# A helical minibinder against a DUF779 protein

A phenylalanine on a loop, with an aspartate right beside it, is the landmark of this site on the DUF779 domain-containing protein from Zoogloea. Facing it is a minibinder of 79 residues. The structures and effects described here all come from computation, and none is measured at the bench.

Target sequence: MTARIVATEAACRFIDELAAEFGPLMFLLSGGCCDGSVPNCYKVGEVQPGPTMVLLGDVAGAPFYLGHQEFSYYGSSQLTLDVEPGKGGDFSLDCGKGKAFVTRSRLFNENELSTLPPIPGH

Starting binder: GLMDLYRRFREIVRNLIAQVKDPELRREMRKKVREFRKEFKRGAKEDTEEIVKEWRKKMRKLIAKFIMLLDEDRARQAQ

In silico complex, binder last:
Amino acid sequence: MTARIVATEAACRFIDELAAEFGPLMFLLSGGCCDGSVPNCYKVGEVQPGPTMVLLGDVAGAPFYLGHQEFSYYGSSQLTLDVEPGKGGDFSLDCGKGKAFVTRSRLFNENELSTLPPIPGH
Amino acid sequence: GLMDLYRRFREIVRNLIAQVKDPELRREMRKKVREFRKEFKRGAKEDTEEIVKEWRKKMRKLIAKFIMLLDEDRARQAQ
């Protein structure tokens, strides 16, 4: 089954590091609050996913949500959660750690599109 | 610093509010920002690492609430 969201090993290690400090984590990529290309990391329970948000999948045990508008743009693309040197989002848990989450995207090919997990209402 | 953080926070919540279509909800959200601003002015006296972390957490929580409110507003409008 083709995953809509994947994470690099560096991202998985950073998730584990943050989870050890803060407990269970979640991600939200939404232009409504922030730059729509930069994911924000929260503690589970800090953000309740809204009724139009899409759960793309889990990365290193953390659910990754995409905003409604972002899903209309990225729905045919695989997202990769990665880490680069950086400050992190001011209101994201990766802030001030010397490295920051980023998302990259690529379009799915025909075979991948045919095996995607369904998203309710989309 | 703390004032730079507040400026970024204000920018984010203003943008979230501007996207809400229900005028009553927008007014309620603006009221919460005004209340938060009063608390911030009263409580944000120092720019120490611990104080900045505390206010960042408070700002993050209000942003999270507004994200939820915007998405609920969108659900009502879209369907």

That phenylalanine is target F91, and side chains from binder helices 1 and 3 gather around it. Binder R8 and R56 form salt bridges with its neighbour D90, while binder R60 pairs with target E46. Helix 1 continues past target G32 and C33, and helix 3 runs along the target loop from V47 to M53.

Each round edits the baseline, the best design so far. Edits come in pairs, so an outcome belongs to both together.

## Around target D90, F91 and E46

Round 1 makes R8Y and F9I in binder helix 1, where R8 pairs with target D90 and F9 rests on target F91. In the prediction, the pair appears to compromise binding, and the baseline stays. Y8 hydrogen-bonds to D90 and both new side chains touch F91, but the salt bridges to D90 from binder positions 8 and 56 are gone. Leaving that negative charge without its partners may be the cost.

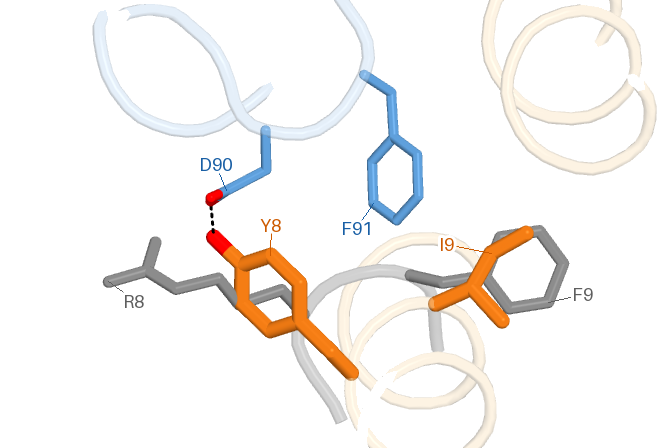
Binder edits R8Y and F9I beside target D90 and F91, with old side chains in gray, new ones in orange and target residues in blue. In every panel, a dashed line is a polar contact in that particular model; the text follows the consensus of the predictions, so the two can differ.

Round 2 makes R60K and L70T. Binder R60 lies against target Y42 and F91 while pairing with E46, and L70 has no steady contact with the target. The predicted result is a large regression from the baseline. The model cannot place this binder reliably, so there are no new contacts to read. Lysine keeps the charge but lacks arginine's flat guanidinium group, which may matter beside aromatic rings.

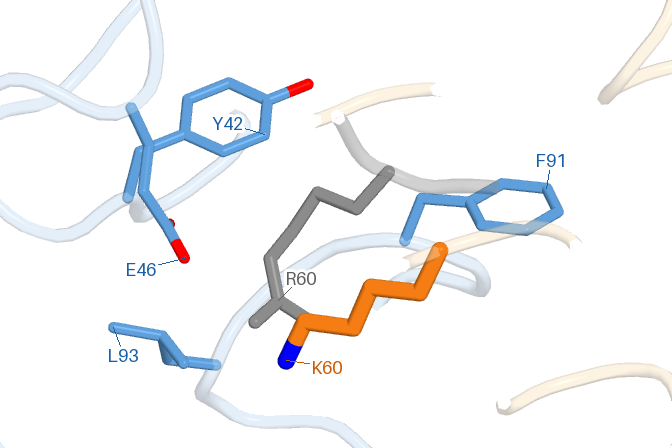
Binder edit R60K with target Y42, E46, F91 and L93.

Round 3 makes R60Y and I67Y, replacing the same arginine and an isoleucine that touches target L28 and C33. Computationally, this binder binds comparably to the baseline, which is retained. Y60 lies against target Y42, F91 and L93 and hydrogen-bonds to E46, while Y67 meets target L28, S30 and G32. Tyrosine plausibly stands in for arginine because it too offers a flat face and a hydrogen-bond donor.

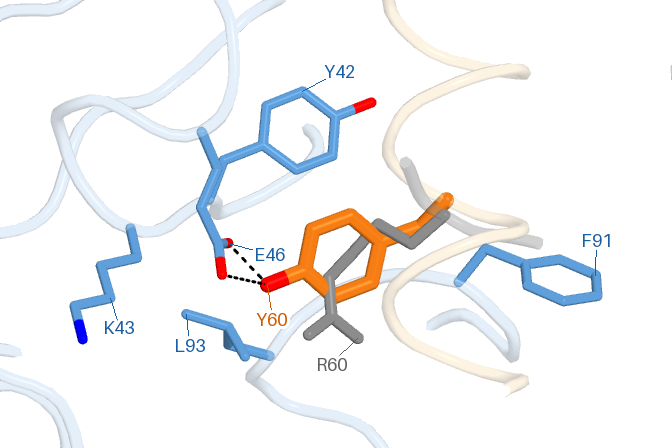
Binder edit R60Y with target Y42, K43, E46, F91 and L93.

Round 4 makes R8M and M59R. Binder R8 is a partner of target D90, and M59 sits against target F91. This variant is predicted to bind the target far worse, and no dependable arrangement of the complex emerges. Either edit could be responsible, since one removes a charge that suits D90 and the other puts a charge into the nonpolar surroundings of F91.

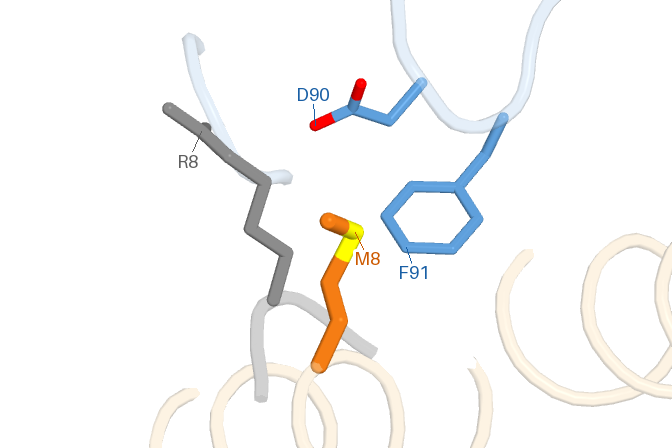
Binder edit R8M with target D90 and F91.

## Along binder helix 3

Round 5 makes A64G and R74K. Binder A64 touches target V47, and R74 touches target Q69. The calculation suggests that these edits compromise binding severely. It gives no trustworthy pose, so contacts cannot explain the loss. Glycine is a reasonable suspect, as it removes the methyl group facing V47 and tends to destabilize a helix.

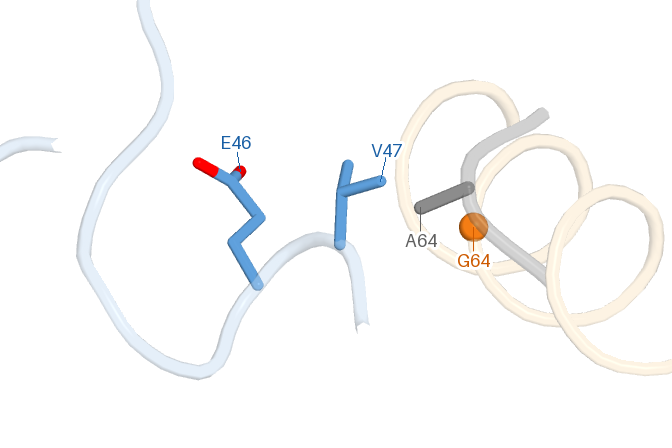
Binder edit A64G with target E46 and V47.

Round 6 makes M59R and I67V, at the methionine on target F91 and the isoleucine on target L28 and C33. The prediction is a steep fall from the baseline, with the binder's position left uncertain. M59R has now fared badly with two different companions, which suggests that arginine is unwelcome there, although the shorter valine may contribute.

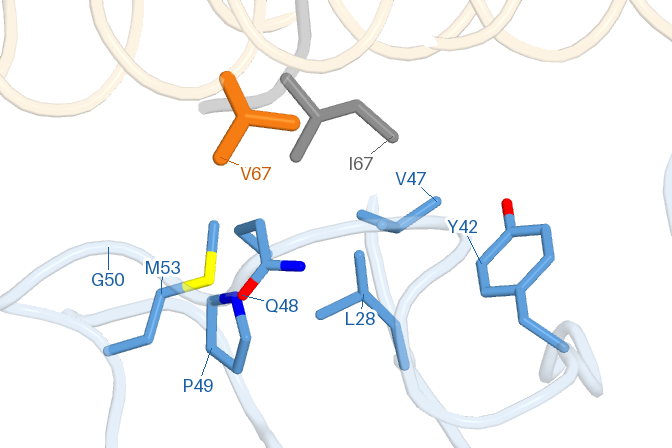
Binder edit I67V with target L28, Y42, V47 to G50, and M53.

Round 7 makes D4A and D71M. Binder D4 has no lasting contact with the target, whereas D71 lies along target G50 to M53 and hydrogen-bonds to the side chain and backbone of T52. Computationally, this binder compares unfavorably with the baseline, which is still the starting design. A4 finds no steady partner, and M71 touches T52 and M53 without hydrogen bonding. Nonpolar contact seems a poor exchange for the aspartate's polar bonds.

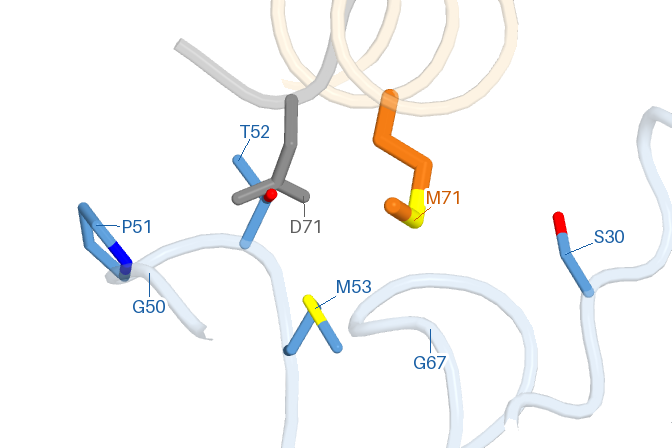
Binder edit D71M with target S30, G50 to M53, and G67.

Round 8 makes K61I and R74Q. Binder K61 holds no steady contact with the target, and R74 rests on target Q69. This variant is predicted to bind far better, and it becomes the baseline, carrying both edits forward.

I61 now lies against target E46, while Q74 only grazes Q69. Nearby, binder A64 gains target Y42, binder M68 gains target P49 and M53, and binder D71 gives up its bond to the T52 backbone. Isoleucine can cover the carbon portion of a glutamate, and helix 3 may settle more favorably as a result. The share due to each edit is unknown.

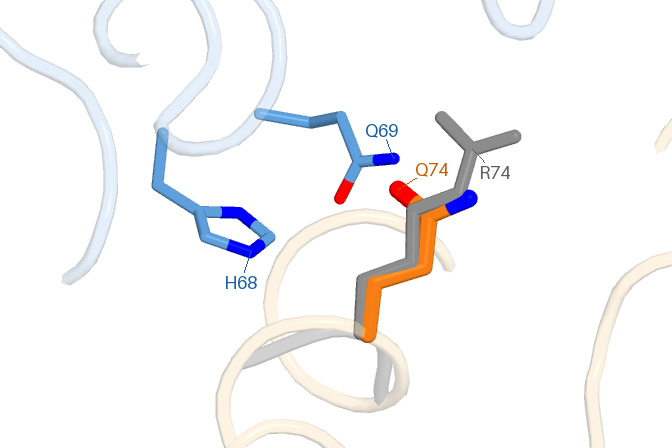
Binder edit R74Q with target H68 and Q69, the old binder laid onto the new pose.

## From target F91 across to C33 and M53

Round 9 makes I12V and I61V. In the new baseline, binder I12 touches target F91 and I61 touches target E46. By the prediction, the pair appears to be neutral, and it is not adopted. Each valine keeps its predecessor's partner, suggesting that neither position needs the extra carbon of isoleucine.

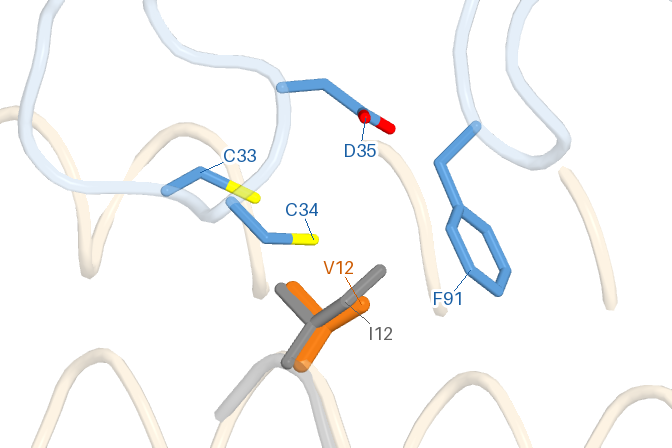
Binder edit I12V with target C33, C34, D35 and F91.

Round 10 makes R60K and D71L. Binder R60 now spans target Y42, F91, S92 and L93 and still pairs with E46. Binder D71 hydrogen-bonds to target T52 and the H68 backbone, touches target M53 and G67, and sits near the like charge of target E70. The computed outcome is a large step back, with no reliable bound structure. It echoes the earlier lysine variant, but leucine's inability to keep the aspartate's hydrogen bonds is also a plausible cause.

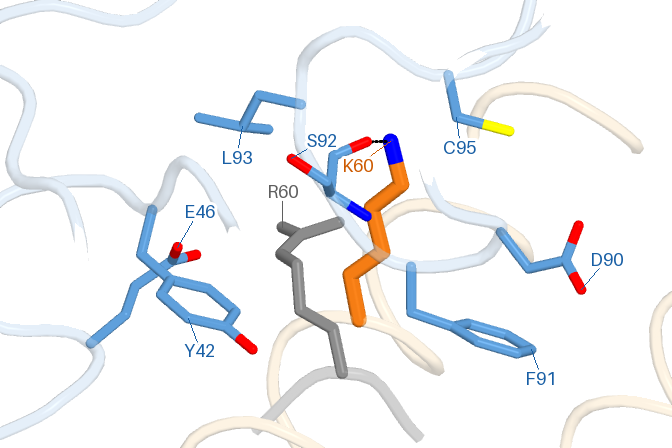
Binder edit R60K with target Y42, E46, D90 to L93, and C95.

Round 11 makes I12A and M68V. Binder I12 rests on target F91, and M68 reaches target V47, P49 and M53. Computationally, this binder compares favorably with the baseline and replaces it, so both edits are kept. A12 just brushes target C33, and V68 keeps P49 and M53 while losing V47. The contacts do not explain the gain, though smaller side chains might let the helices sit more comfortably.

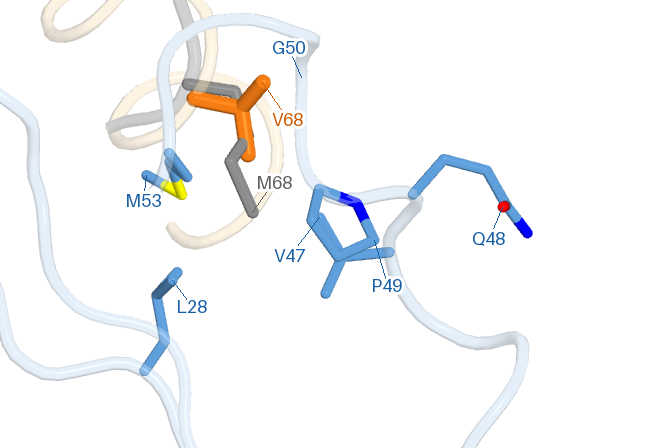
Binder edit M68V with target L28, V47 to G50, and M53.

Round 12 makes R37K and I67L. Binder R37, in helix 2, has no steady partner on the target, and I67 touches target L28 and C33. This variant is expected to bind about the same, so the baseline stands. K37 remains out of steady contact, and L67 keeps L28 but lets go of C33. Position 67 seems to tolerate large side chains of different shapes.

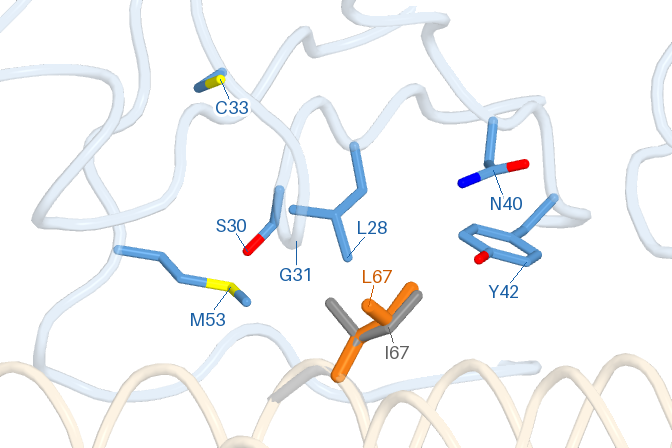
Binder edit I67L with target residues including L28, S30, C33, Y42 and M53.

## The target loops facing helices 1 and 3

Round 13 makes I63P and D71Q. Binder I63 lies against target F91, and D71 bonds to target T52 and the H68 backbone. In the model, the pair appears to weaken binding greatly. P63 hardly reaches F91, and binder R56 loses its hold on target D90 and C95. Q71 keeps the H68 bond and trades T52 for target S30 and E70. Proline lacks the backbone NH that a helix relies on, so distortion of helix 3 is a likely explanation, though the glutamine is not cleared.

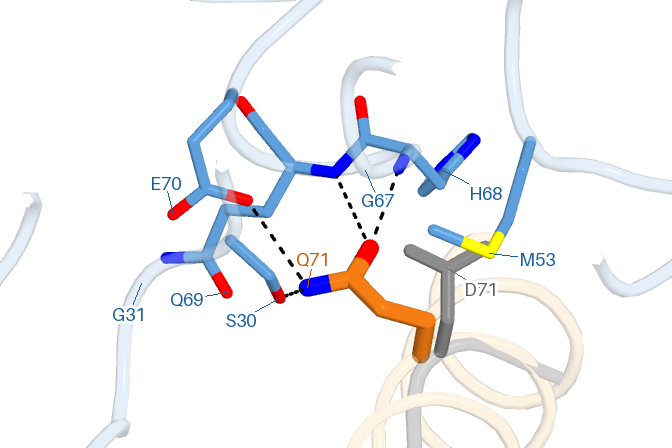
Binder edit D71Q with target S30, G31, M53 and G67 to E70.

Round 14 makes R60L and A75L. Binder R60 links target E46 with Y42 and the F91 loop, and A75 touches target T52 and H68. The prediction is a major regression from the baseline. L60 still meets target Y42, F91 and S92 but loses L93 and the salt bridge, while L75 keeps alanine's partners. Set beside the tyrosine and lysine variants, this suggests that position 60 needs both a flat surface and a polar link to E46. Extra bulk at position 75 could also contribute.

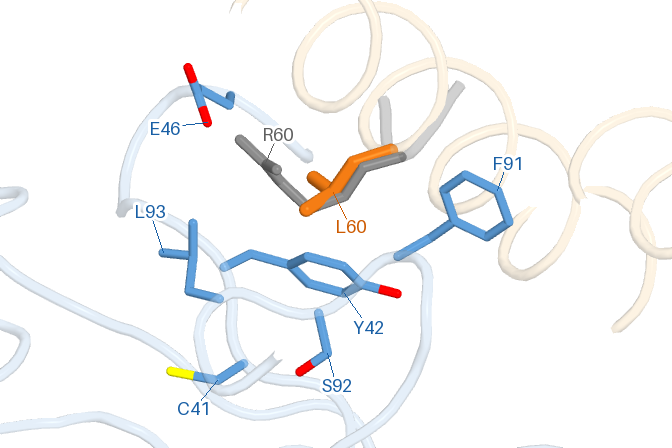
Binder edit R60L with target C41, Y42, E46 and F91 to L93.

Round 15 makes L16Q and I61K. Binder L16 covers target G32 and C33, and I61 lies on target E46. Computationally, this binder binds less well than the baseline. Q16 hydrogen-bonds to the G32 backbone but loses C33, and K61 makes only glancing contact with E46 despite its opposite charge. Lost nonpolar packing at either position could account for the result, which agrees with round 8 without isolating position 61.

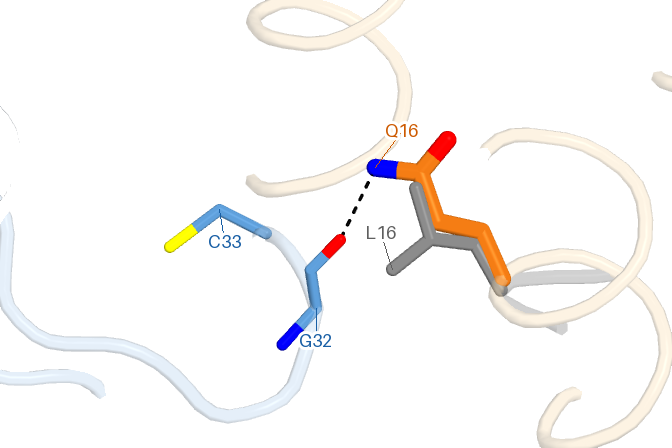
Binder edit L16Q with target G32 and C33.

Round 16 makes R56H and D71V. Binder R56 holds target D90 through a salt bridge and a backbone hydrogen bond and touches C95, while D71 bonds to target T52 and H68. This variant is predicted to bind the target worse, and it is set aside. H56 keeps the backbone bond and touches target F91 and C95, but forms no salt bridge. V71 sits among the aspartate's neighbours without hydrogen bonding. Packing apparently fails to make up for the lost polar interactions.

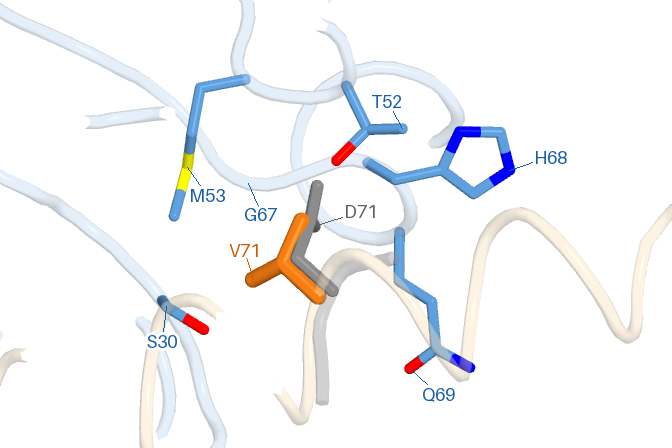
Binder edit D71V with target S30, T52, M53 and G67 to Q69.

## The whole interface

The best design is the one from round 11, carrying I12A, K61I, M68V and R74Q. It is predicted to bind far better than the starting binder, and its interface is modelled with confidence.

Final binder: GLMDLYRRFREAVRNLIAQVKDPELRREMRKKVREFRKEFKRGAKEDTEEIVKEWRKKMRILIAKFIVLLDEDQARQAQ

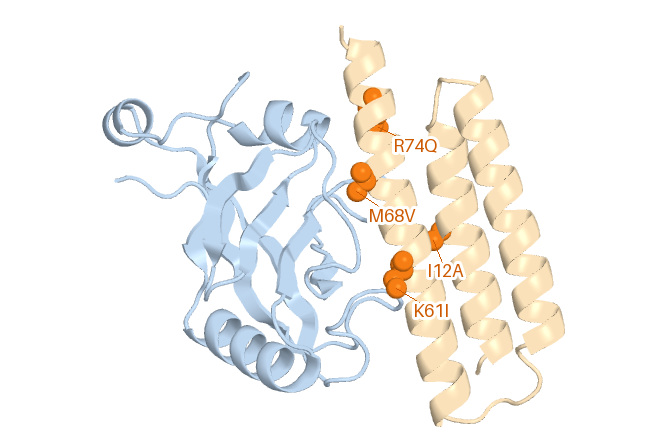
The whole final complex, with the target in pale blue, the binder in pale orange and the side chains that differ from the start as orange spheres.

The predictions favor a binder that surrounds target F91 with nonpolar side chains, here L5, F9, M59 and I63, and meets target D90 with arginines at positions 8 and 56. Binder position 60 does best with a flat side chain that can also bond to target E46: arginine, or possibly tyrosine. Position 71 favors aspartate, which hydrogen-bonds to target T52 and H68 despite the nearby negative charge.

Around these anchors, the favored designs have a small side chain at binder position 12, leucine at 16, isoleucine or valine at 61, alanine at 64 and 75, a large hydrophobic residue at 67, valine at 68 and glutamine at 74. With the caution that these preferences are inferred from paired edits, the predictions argue against charge at 59, lysine or leucine at 60, nonpolar replacements at 71, removing the salt bridges to target D90, and proline or glycine in the middle of helix 3.